User: The target is a bAvd-like domain-containing protein: MAFYTELPVYKDSYQLVLKVFEETKNFPREYKYTLGQDMKRDALHLLRCIYRANKHQNRVEHLEAFLDELELLKLEIRLCVEMKLISLKRQALLSELLTRIGKQVTGWRNASR

The starting antibody Fv, numbered sequentially along its heavy (HC) and light (LC) chains, is: VH: QVQLQESGPGLVKPSETLSLTCTVSGFSDPIYEDHWVRQAPGKGLEWLGVINEEGNTAYNTPFTSRLTISVDTSKNQFSLKLSSVTAADTAVYYCARGQLLLNTHWGQGTLVTVSS VL: EIVLTQSPDFQSVTPKEKVTITCRASQSVGIFLHWYQQKPDQSPKLLIKHVSYLESGIPSRFSGSGSGTDFTLTINSLEAEDAATYYCQQNYRFPYTFGQGTKLEIK

Computed backbone of the complex, before any changes:
């Protein structure tokens, strides 16, 4: 698609990035510049993967990289809950979005094989 | 500081082509989208279309046959051509530049009147 | 096409009072709803992006809320300089659309 920002998966992933930035904004200092910074970097990588998958002929490679990065972000969010940086309620809202994104990318990857 | 300036004729005859250029200064990011938005006198805002730095376009449905948006990245300019104009095309025309398809920087607008 | 309907079309307001403007979308736009302010004889200015995020330089008396199809712009102690027309805008799907506008005047 000529405008990758019009893809439903891009819109959901962008929303996820905003939520990750929001959740990490008020982390205590010992987590903010370590786990918090890593989560923001990892979330931004999702957007890069969509951009590349939309432009490049190696689409499956970029979509698989997306799915790997998405699983890493899920793990980081779970760690946040264990460390009481994010509430269970907040995790549930993020999980709903993460699941929707994962389904869209999996479908896109399978259609691109 | 980012500045956008519309330029072009303020008066266009019916059935002719309305042509405007927007010149952008103070913007250094290589990824952006450029929009045209118009506002008829006393009316609301109407989105006309968008072009990105790669030349990809999208146009509002009523304009797909009459509207051409183009970009000259070497001059930091983008342009609008609207063919076969009528009095209904009389409006203030705004150019805007932004990222993620948000219109964060706007020109001051230029009134174009379509009249015999 | 996604139609955005604002309410009210016009409101005359006393300074320092709270002002609420609504925007309803004909179908869900998620968080891709933005607010613009346009003062007389000026170009529009981005006020709030993605429902609730204030653009840099916008006073904290402005706030936004909502999701999906129902959105609200709030001015939480109106200043004289806030007299303007306010537009909601969606960039969820082409063609991008604006609400019809809400004109605020000071009593």
């Amino acid at each position: 698609m000529a405008f990758y920002t019009e893809l439903p998966v891009y819109k959901d992933s962008y929303q996820l990035v905003l939520k990750v930035f929001e959740e990490t904004k008020n982390f205590p200092r010992e987590y903010k510049y370590t786990l918090g910074q890593d989560m923001k970097r990892d979330a931004l990588h999702l957007l890069r993967c969509i951009y590349r998958a939309n432009k490049h002929q190696n689409r499956v490679e970029h979509l698989e990289a997306f799915l790997d990065e998405l699983e890493l972000l899920k793990l980081e969010i779970r760690l946040c809950v264990e460390m009481k940086l994010i509430s269970l309620k907040r995790q549930a809202l993020l999980s709903e979005l993460l699941t929707r994104i994962g389904k869209q990318v999996t479908g896109w990857r399978n259609a691109s094989r | 500081q980012v500045q956008l300036q519309e330029s072009g004729p303020g008066l266009v005859k019916p059935s002719e082509t309305l042509s405007l250029t927007c010149t952008v200064s103070g913007f250094s990011d290589p990824i952006y989208e450029d929009h045209w938005v118009r506002q008829a006198p006393g009316k609301g805002l109407e989105w006309l279309g968008v072009i990105n730095e790669e030349g990809n376009t999208a146009y509002n449905t009523p304009f797909t046959s009459r509207l051409t948006i183009s970009v000259d990245t070497s001059k930091n300019q983008f342009s609008l051509k609207l063919s076969s104009v009528t009095a209904a095309d009389t409006a203030v025309y705004y150019c805007a530049r932004g990222q993620l398809l948000l219109n964060t920087h706007w020109g001051q607008g230029t009134l174009v009147t379509v009249s015999s | 096409e996604i139609v955005l309907t604002q309410s009210p079309d016009f409101q005359s307001v006393t300074p320092k009072e709270k002002v609420t403007i609504t925007c309803r979308a004909s179908q869900s736009v998620g968080i891709f709803l933005h607010w613009y302010q346009q003062k007389p004889d000026q170009s529009p200015k981005l006020l709030i992006k993605h429902v609730s995020y204030l653009e840099s330089g916008i006073p904290s008396r402005f706030s936004g809320s909502g999701s999906g199809t129902d959105f609200t712009l709030t001015i939480n102690s109106l200043e004289a300089e806030d007299a303007a027309t306010y537009y909601c805008q969606q960039n969820y799907r082409f063609p991008y659309t604006f609400g019809q506008g809400t004109k605020l005047e000071i009593k």

Reply: The structures and binding effects here are computed predictions, so experiments might show something different.

User: Suppose HC Asn52, which rests against target Phe3, gets the replacement Asn52→Met. What happens to binding?

Reply: It is predicted to weaken. No reliable bound arrangement emerges for this mutant, so the cause is unclear, though a short polar side chain may fit better here.

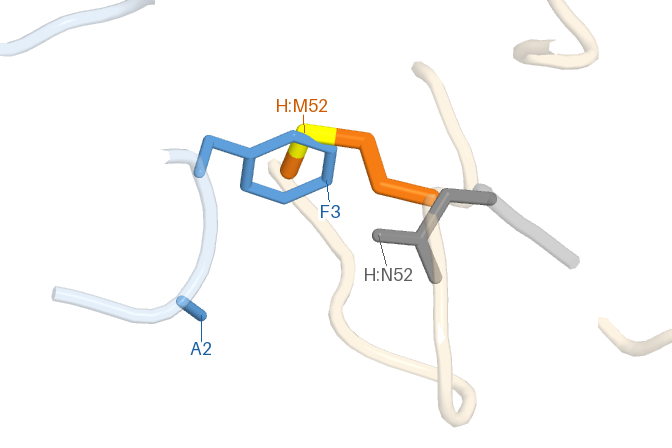
HC Asn52→Met on the earlier pose, with the old side chain gray, the new one orange, and target Ala2 and Phe3 blue. Here and below, any dashes link polar atoms that lie close in one sampled model; the text follows the consensus of the predictions, so the two can differ.

User: HC Val50 also lies against target Phe3. Does the Val50→Tyr mutant hold on more tightly?

Reply: Seemingly not; its predicted grip loosens. Its placement is uncertain, but an aromatic ring may be too bulky beside target Phe3.

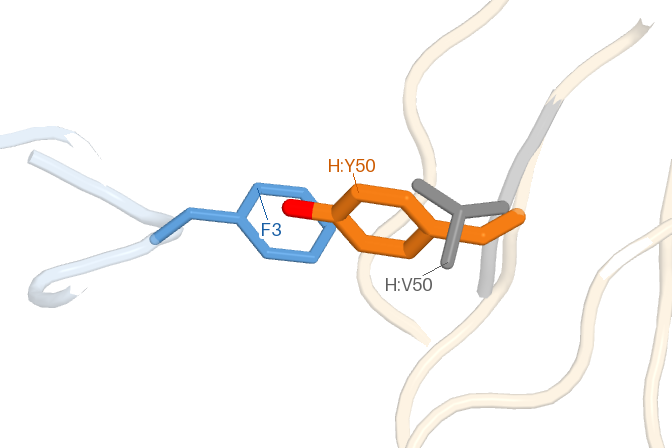
HC Val50→Tyr on the earlier pose, beside target Phe3.

User: HC Ile31 has no steady contact with the target. With Ile31→Met, would the binder hold more firmly?

Reply: Yes, far more firmly in the predictions, making this the best design so far. Met31 nestles against target Tyr4, Leu47, Arg48 and Tyr51, probably because its longer, flexible side chain reaches a patch that branched isoleucine cannot.

The binder also shifts. HC Glu33 meets target Phe3 and hydrogen-bonds to Thr5, while HC Asn52 bonds to the backbone of target Ala2. Losses include the salt bridge from HC Glu54 to target Lys55 and the hydrogen bond from LC Tyr96 to target Glu6.

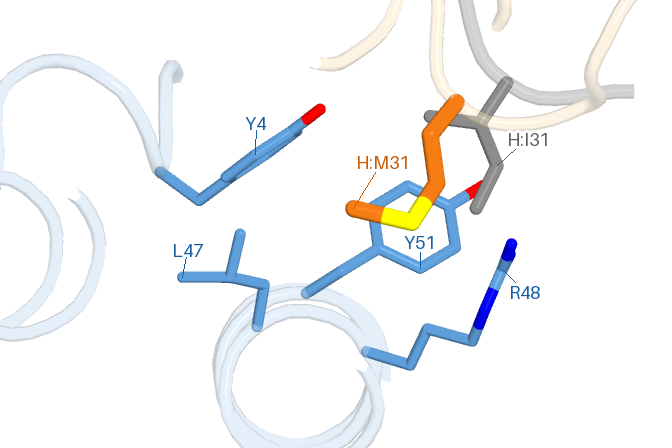
HC Ile31→Met in the new pose, with target Tyr4, Leu47, Arg48 and Tyr51.

User: With Met31 carried forward, HC Leu101 makes a backbone hydrogen bond to target Tyr14. Is Leu101→Phe a help, a hindrance or neither?

Reply: A large predicted hindrance. The mutant finds no convincing position on the target, perhaps because the rigid ring cannot fit where leucine sits.

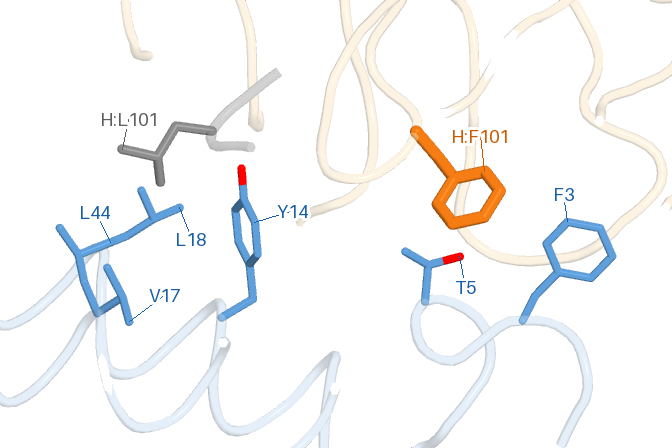
HC Leu101→Phe on the earlier pose, near target Tyr14, Val17, Leu18 and Leu44.

User: LC Tyr96 now only grazes target Thr5 and Glu6. Is binding worse or better with Tyr96→Gln?

Reply: Far worse, as modelled, with no dependable pose. Such light contacts do not explain the drop; the ring may instead support the neighbouring binding loops.

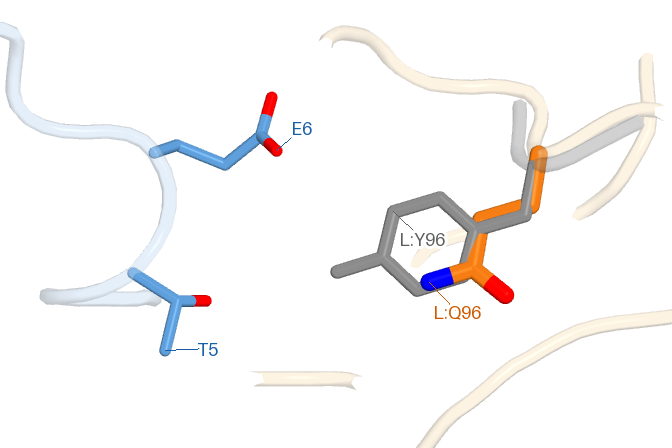
LC Tyr96→Gln on the earlier pose, beside target Thr5 and Glu6.

User: HC Leu100 brushes target Tyr10, Tyr14, Leu44, Leu47 and Arg48. Suppose Leu100→Phe is introduced. What happens?

Reply: Binding is expected to weaken greatly. The ring presses against target Tyr10 and Tyr14, but HC Met31 loses target Arg48, and HC Glu33 loses target Phe3 and Thr5. Making room for the ring seems to cost more than the gains here and elsewhere repay.

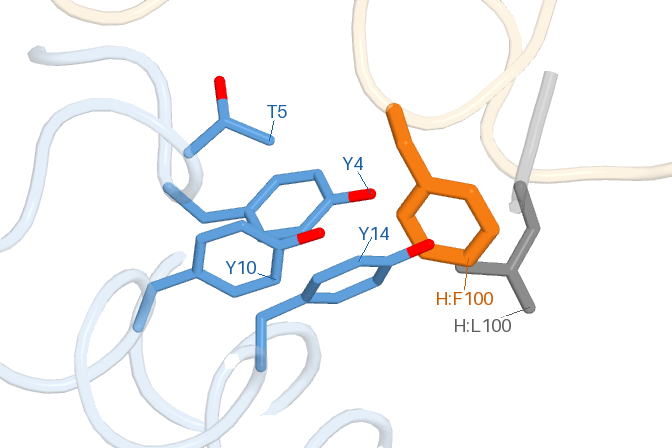
HC Leu100→Phe in the new pose, with target Tyr4, Thr5, Tyr10 and Tyr14.

User: Back at HC Leu101, with its backbone bond to target Tyr14, does Leu101→Val hold on more tightly?

Reply: Seemingly not; the predicted grip is similar, so leucine stays. Valine keeps the bond and sits against Tyr14, suggesting that a smaller aliphatic side chain fits where phenylalanine does not.

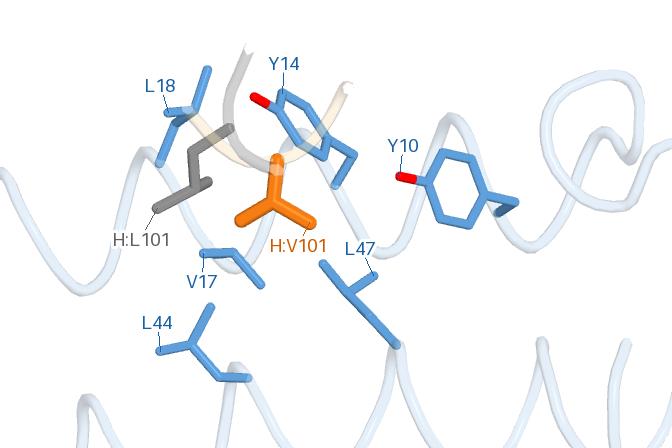
HC Leu101→Val among target Tyr10, Tyr14, Val17, Leu18, Leu44 and Leu47.

User: HC Ile51 scarcely reaches target Phe3. Would Ile51→Leu give a firmer hold?

Reply: No, the computed hold is about as firm as before, and isoleucine stays. Leu51 makes no lasting target contact, although HC Ala58 now meets target Phe3. This side chain probably contributes little directly.

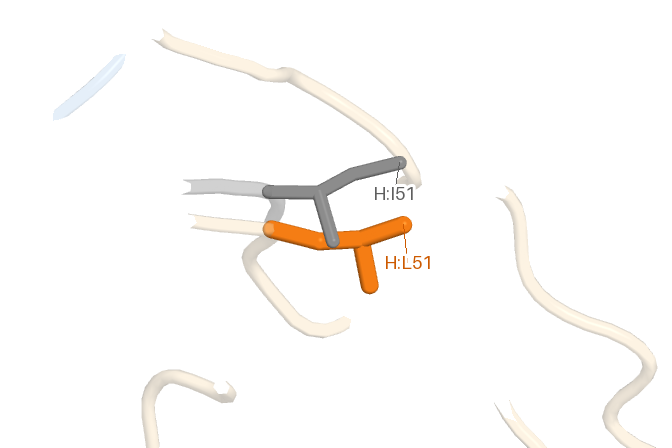
HC Ile51→Leu, with no target residue close enough to draw.

User: HC Glu33 lies against target Phe3 and Thr5, hydrogen-bonding to the latter. What is your verdict on Glu33→Leu?

Reply: A predicted help, and it joins Met31 in the best design so far. Leucine gives up target Thr5 but keeps Phe3, which HC Ala58 also contacts. A nonpolar neighbour likely suits that ring better, since one hydrogen bond may not repay the cost of partly burying a charge.

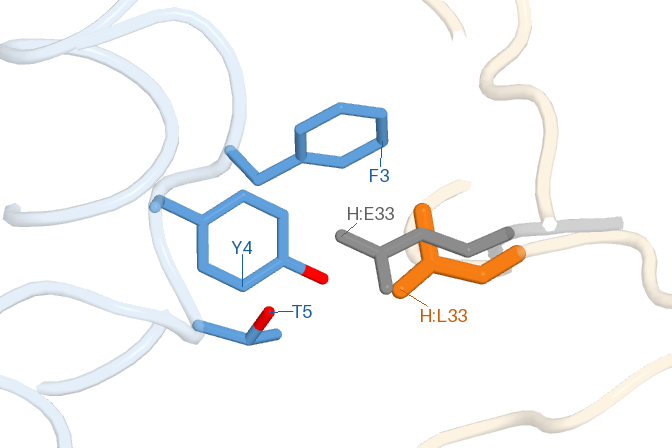
HC Glu33→Leu beside target Phe3, Tyr4 and Thr5.

User: LC Phe94 sits against target Phe3 and Glu6, with a backbone hydrogen bond to Glu6. Is binding worse or better with Phe94→Pro?

Reply: Much worse, by prediction. Proline touches both residues, but the bond disappears, plausibly because proline has no backbone NH to donate. The binder shifts, forming some new contacts while separating HC Met31, Leu33 and Asn52 from target Tyr4, Phe3 and Ala2, respectively.

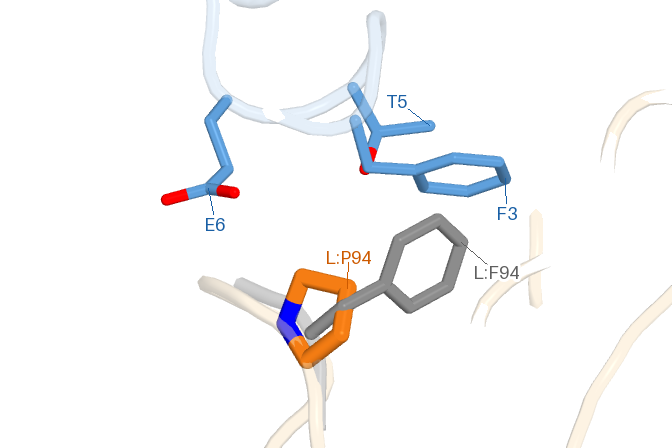
LC Phe94→Pro in the new pose, with target Phe3, Thr5 and Glu6.

User: HC Glu53 hydrogen-bonds to target Tyr51 and forms a salt bridge with Lys55. Suppose Glu53→Ile goes in. What follows?

Reply: Little change is predicted, so glutamate stays. Isoleucine only skims target Tyr51, but HC Glu54 takes over the salt bridge and HC Met31 gains a backbone bond to target Tyr4, which may compensate.

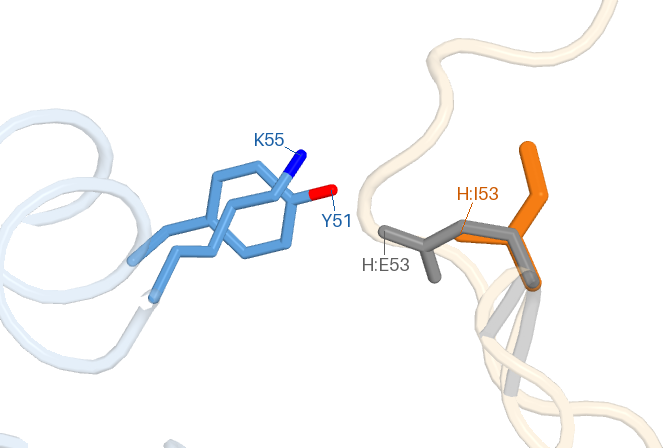
HC Glu53→Ile near target Tyr51 and Lys55.

User: HC Val50 still rests on target Phe3. Does the Val50→Phe mutant grip more tightly?

Reply: Seemingly not; its modelled grip loosens. The new ring reaches Phe3, but HC Asn52 and Asn56 lose their contacts with target Ala2, and target Lys55 switches from HC Glu53 to Glu54. As with tyrosine, the bulk probably crowds this site.

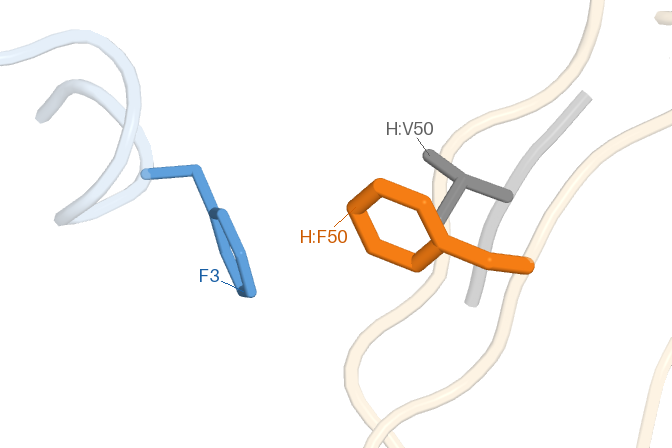
HC Val50→Phe beside target Phe3.

User: LC Phe32 lies against target Lys11 and Tyr14. With Phe32→Arg, would the binder hold more firmly?

Reply: No, far less firmly, according to the predictions. Arginine keeps Tyr14 but loses Lys11, and the binder moves, breaking heavy-chain contacts with target Ala2, Phe3 and Tyr4 while forming others. Its positive charge may repel the lysine, whose hydrocarbon stem can lie comfortably against a neutral ring.

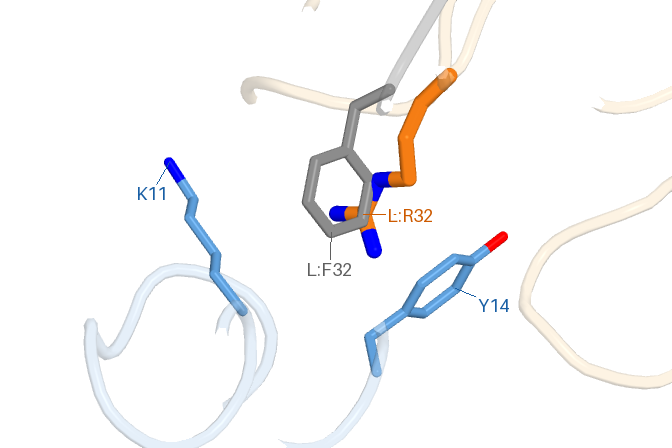
LC Phe32→Arg with target Lys11 and Tyr14.

User: LC Tyr53 lightly touches target Leu18 and Glu22. Is Tyr53→His a help or a hindrance?

Reply: Neither, really, in the predictions, and tyrosine stays. Histidine contacts Glu22 and hydrogen-bonds to it, but that bond may merely replace one with water.

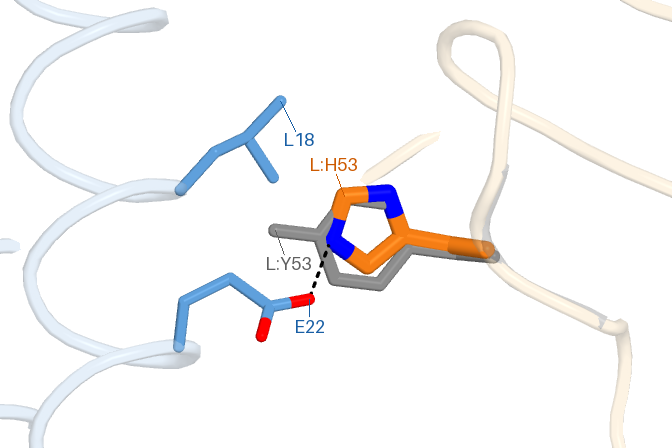
LC Tyr53→His near target Leu18 and Glu22.

User: At that same light contact with target Leu18 and Glu22, is binding worse or better with LC Tyr53→Met?

Reply: Neither; predicted binding is about unchanged, and the replacement is not kept. Methionine leans on Leu18. With polar and nonpolar options faring alike, this looks like a tolerant edge position.

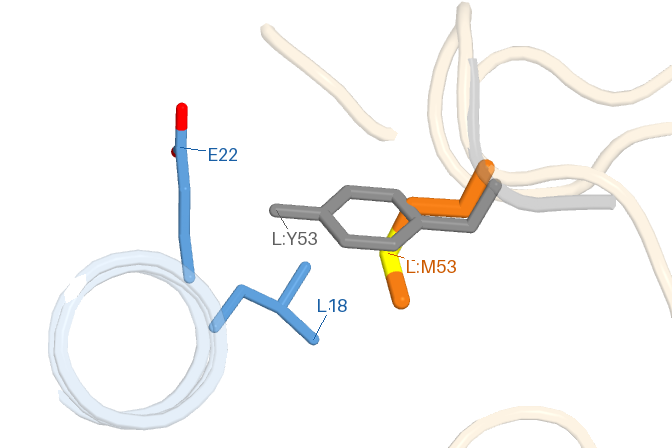
LC Tyr53→Met near target Leu18 and Glu22.

User: In the best design so far, HC Leu100 rests against target Leu47. Suppose Leu100→Thr is introduced. What happens?

Reply: Binding is expected to weaken. Threonine makes a backbone hydrogen bond to target Tyr14 but loses Leu47. Together with the phenylalanine mutant, this suggests a need for nonpolar reach without aromatic bulk.

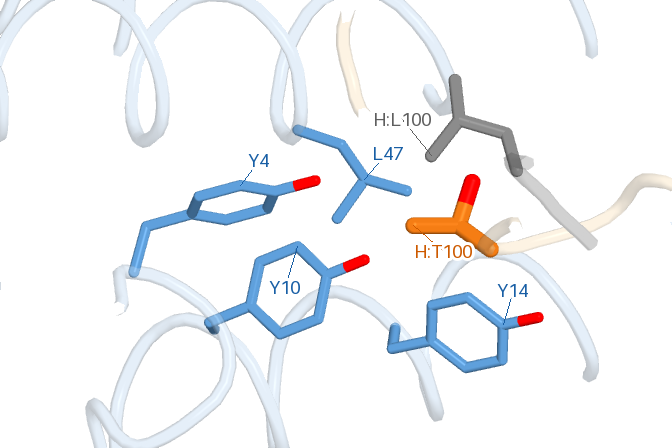
HC Leu100→Thr among target Tyr4, Tyr10, Tyr14 and Leu47.

User: HC Thr57 just grazes target Phe3. Does the Thr57→Trp mutant hold on more tightly?

Reply: Seemingly not; its computed grip stays similar, and threonine remains. Even tryptophan hardly reaches Phe3, so the side chain probably points away from the interface.

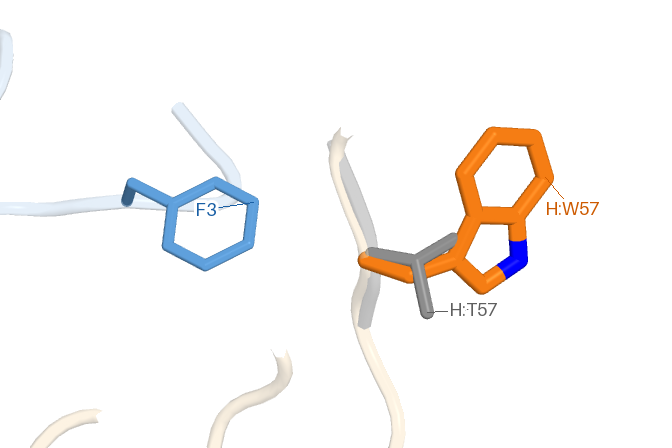
HC Thr57→Trp near target Phe3.

User: Which design is best overall, and what does this target want from a binder?

Reply: The best carries HC Ile31→Met/Glu33→Leu and is predicted to bind far better than the start, with a confidently modelled interface: VH: QVQLQESGPGLVKPSETLSLTCTVSGFSDPMYLDHWVRQAPGKGLEWLGVINEEGNTAYNTPFTSRLTISVDTSKNQFSLKLSSVTAADTAVYYCARGQLLLNTHWGQGTLVTVSS VL: EIVLTQSPDFQSVTPKEKVTITCRASQSVGIFLHWYQQKPDQSPKLLIKHVSYLESGIPSRFSGSGSGTDFTLTINSLEAEDAATYYCQQNYRFPYTFGQGTKLEIK

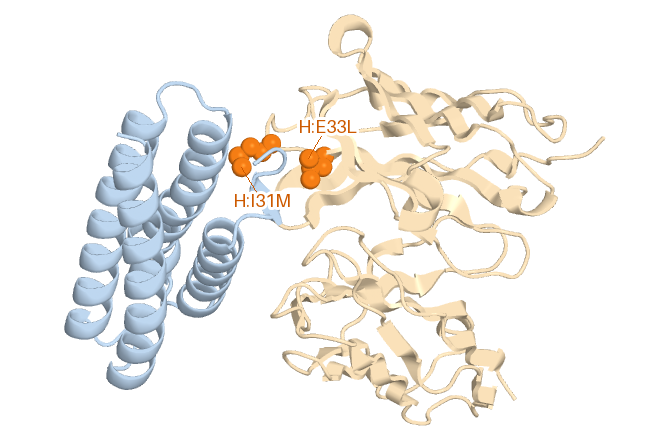
The whole final complex, with the target pale blue, the binder pale orange and the side chains that differ from the start as orange spheres.

The predictions favor well-sized nonpolar side chains at three sites. The target patch of Tyr4, Leu47, Arg48 and Tyr51 takes flexible HC Met31, the source of the largest gain. Target Phe3 suits aliphatic HC Leu33, compact HC Val50 and the ring of LC Phe94, with polar HC Asn52 bonding to the target backbone nearby. The helical surface around target Tyr14 and Leu47 suits leucine at HC 100, leucine or valine at HC 101, and neutral, aromatic LC Phe32.

They also favor keeping LC Tyr96, despite its slight contact, and the backbone hydrogen bond at LC 94. They disfavor aromatic bulk at HC 50, 100 and 101, threonine at HC 100, methionine at HC 52, proline at LC 94 and arginine at LC 32. HC 51, 53 and 57 and LC 53 tolerate the replacements tried, with no clear predicted gain.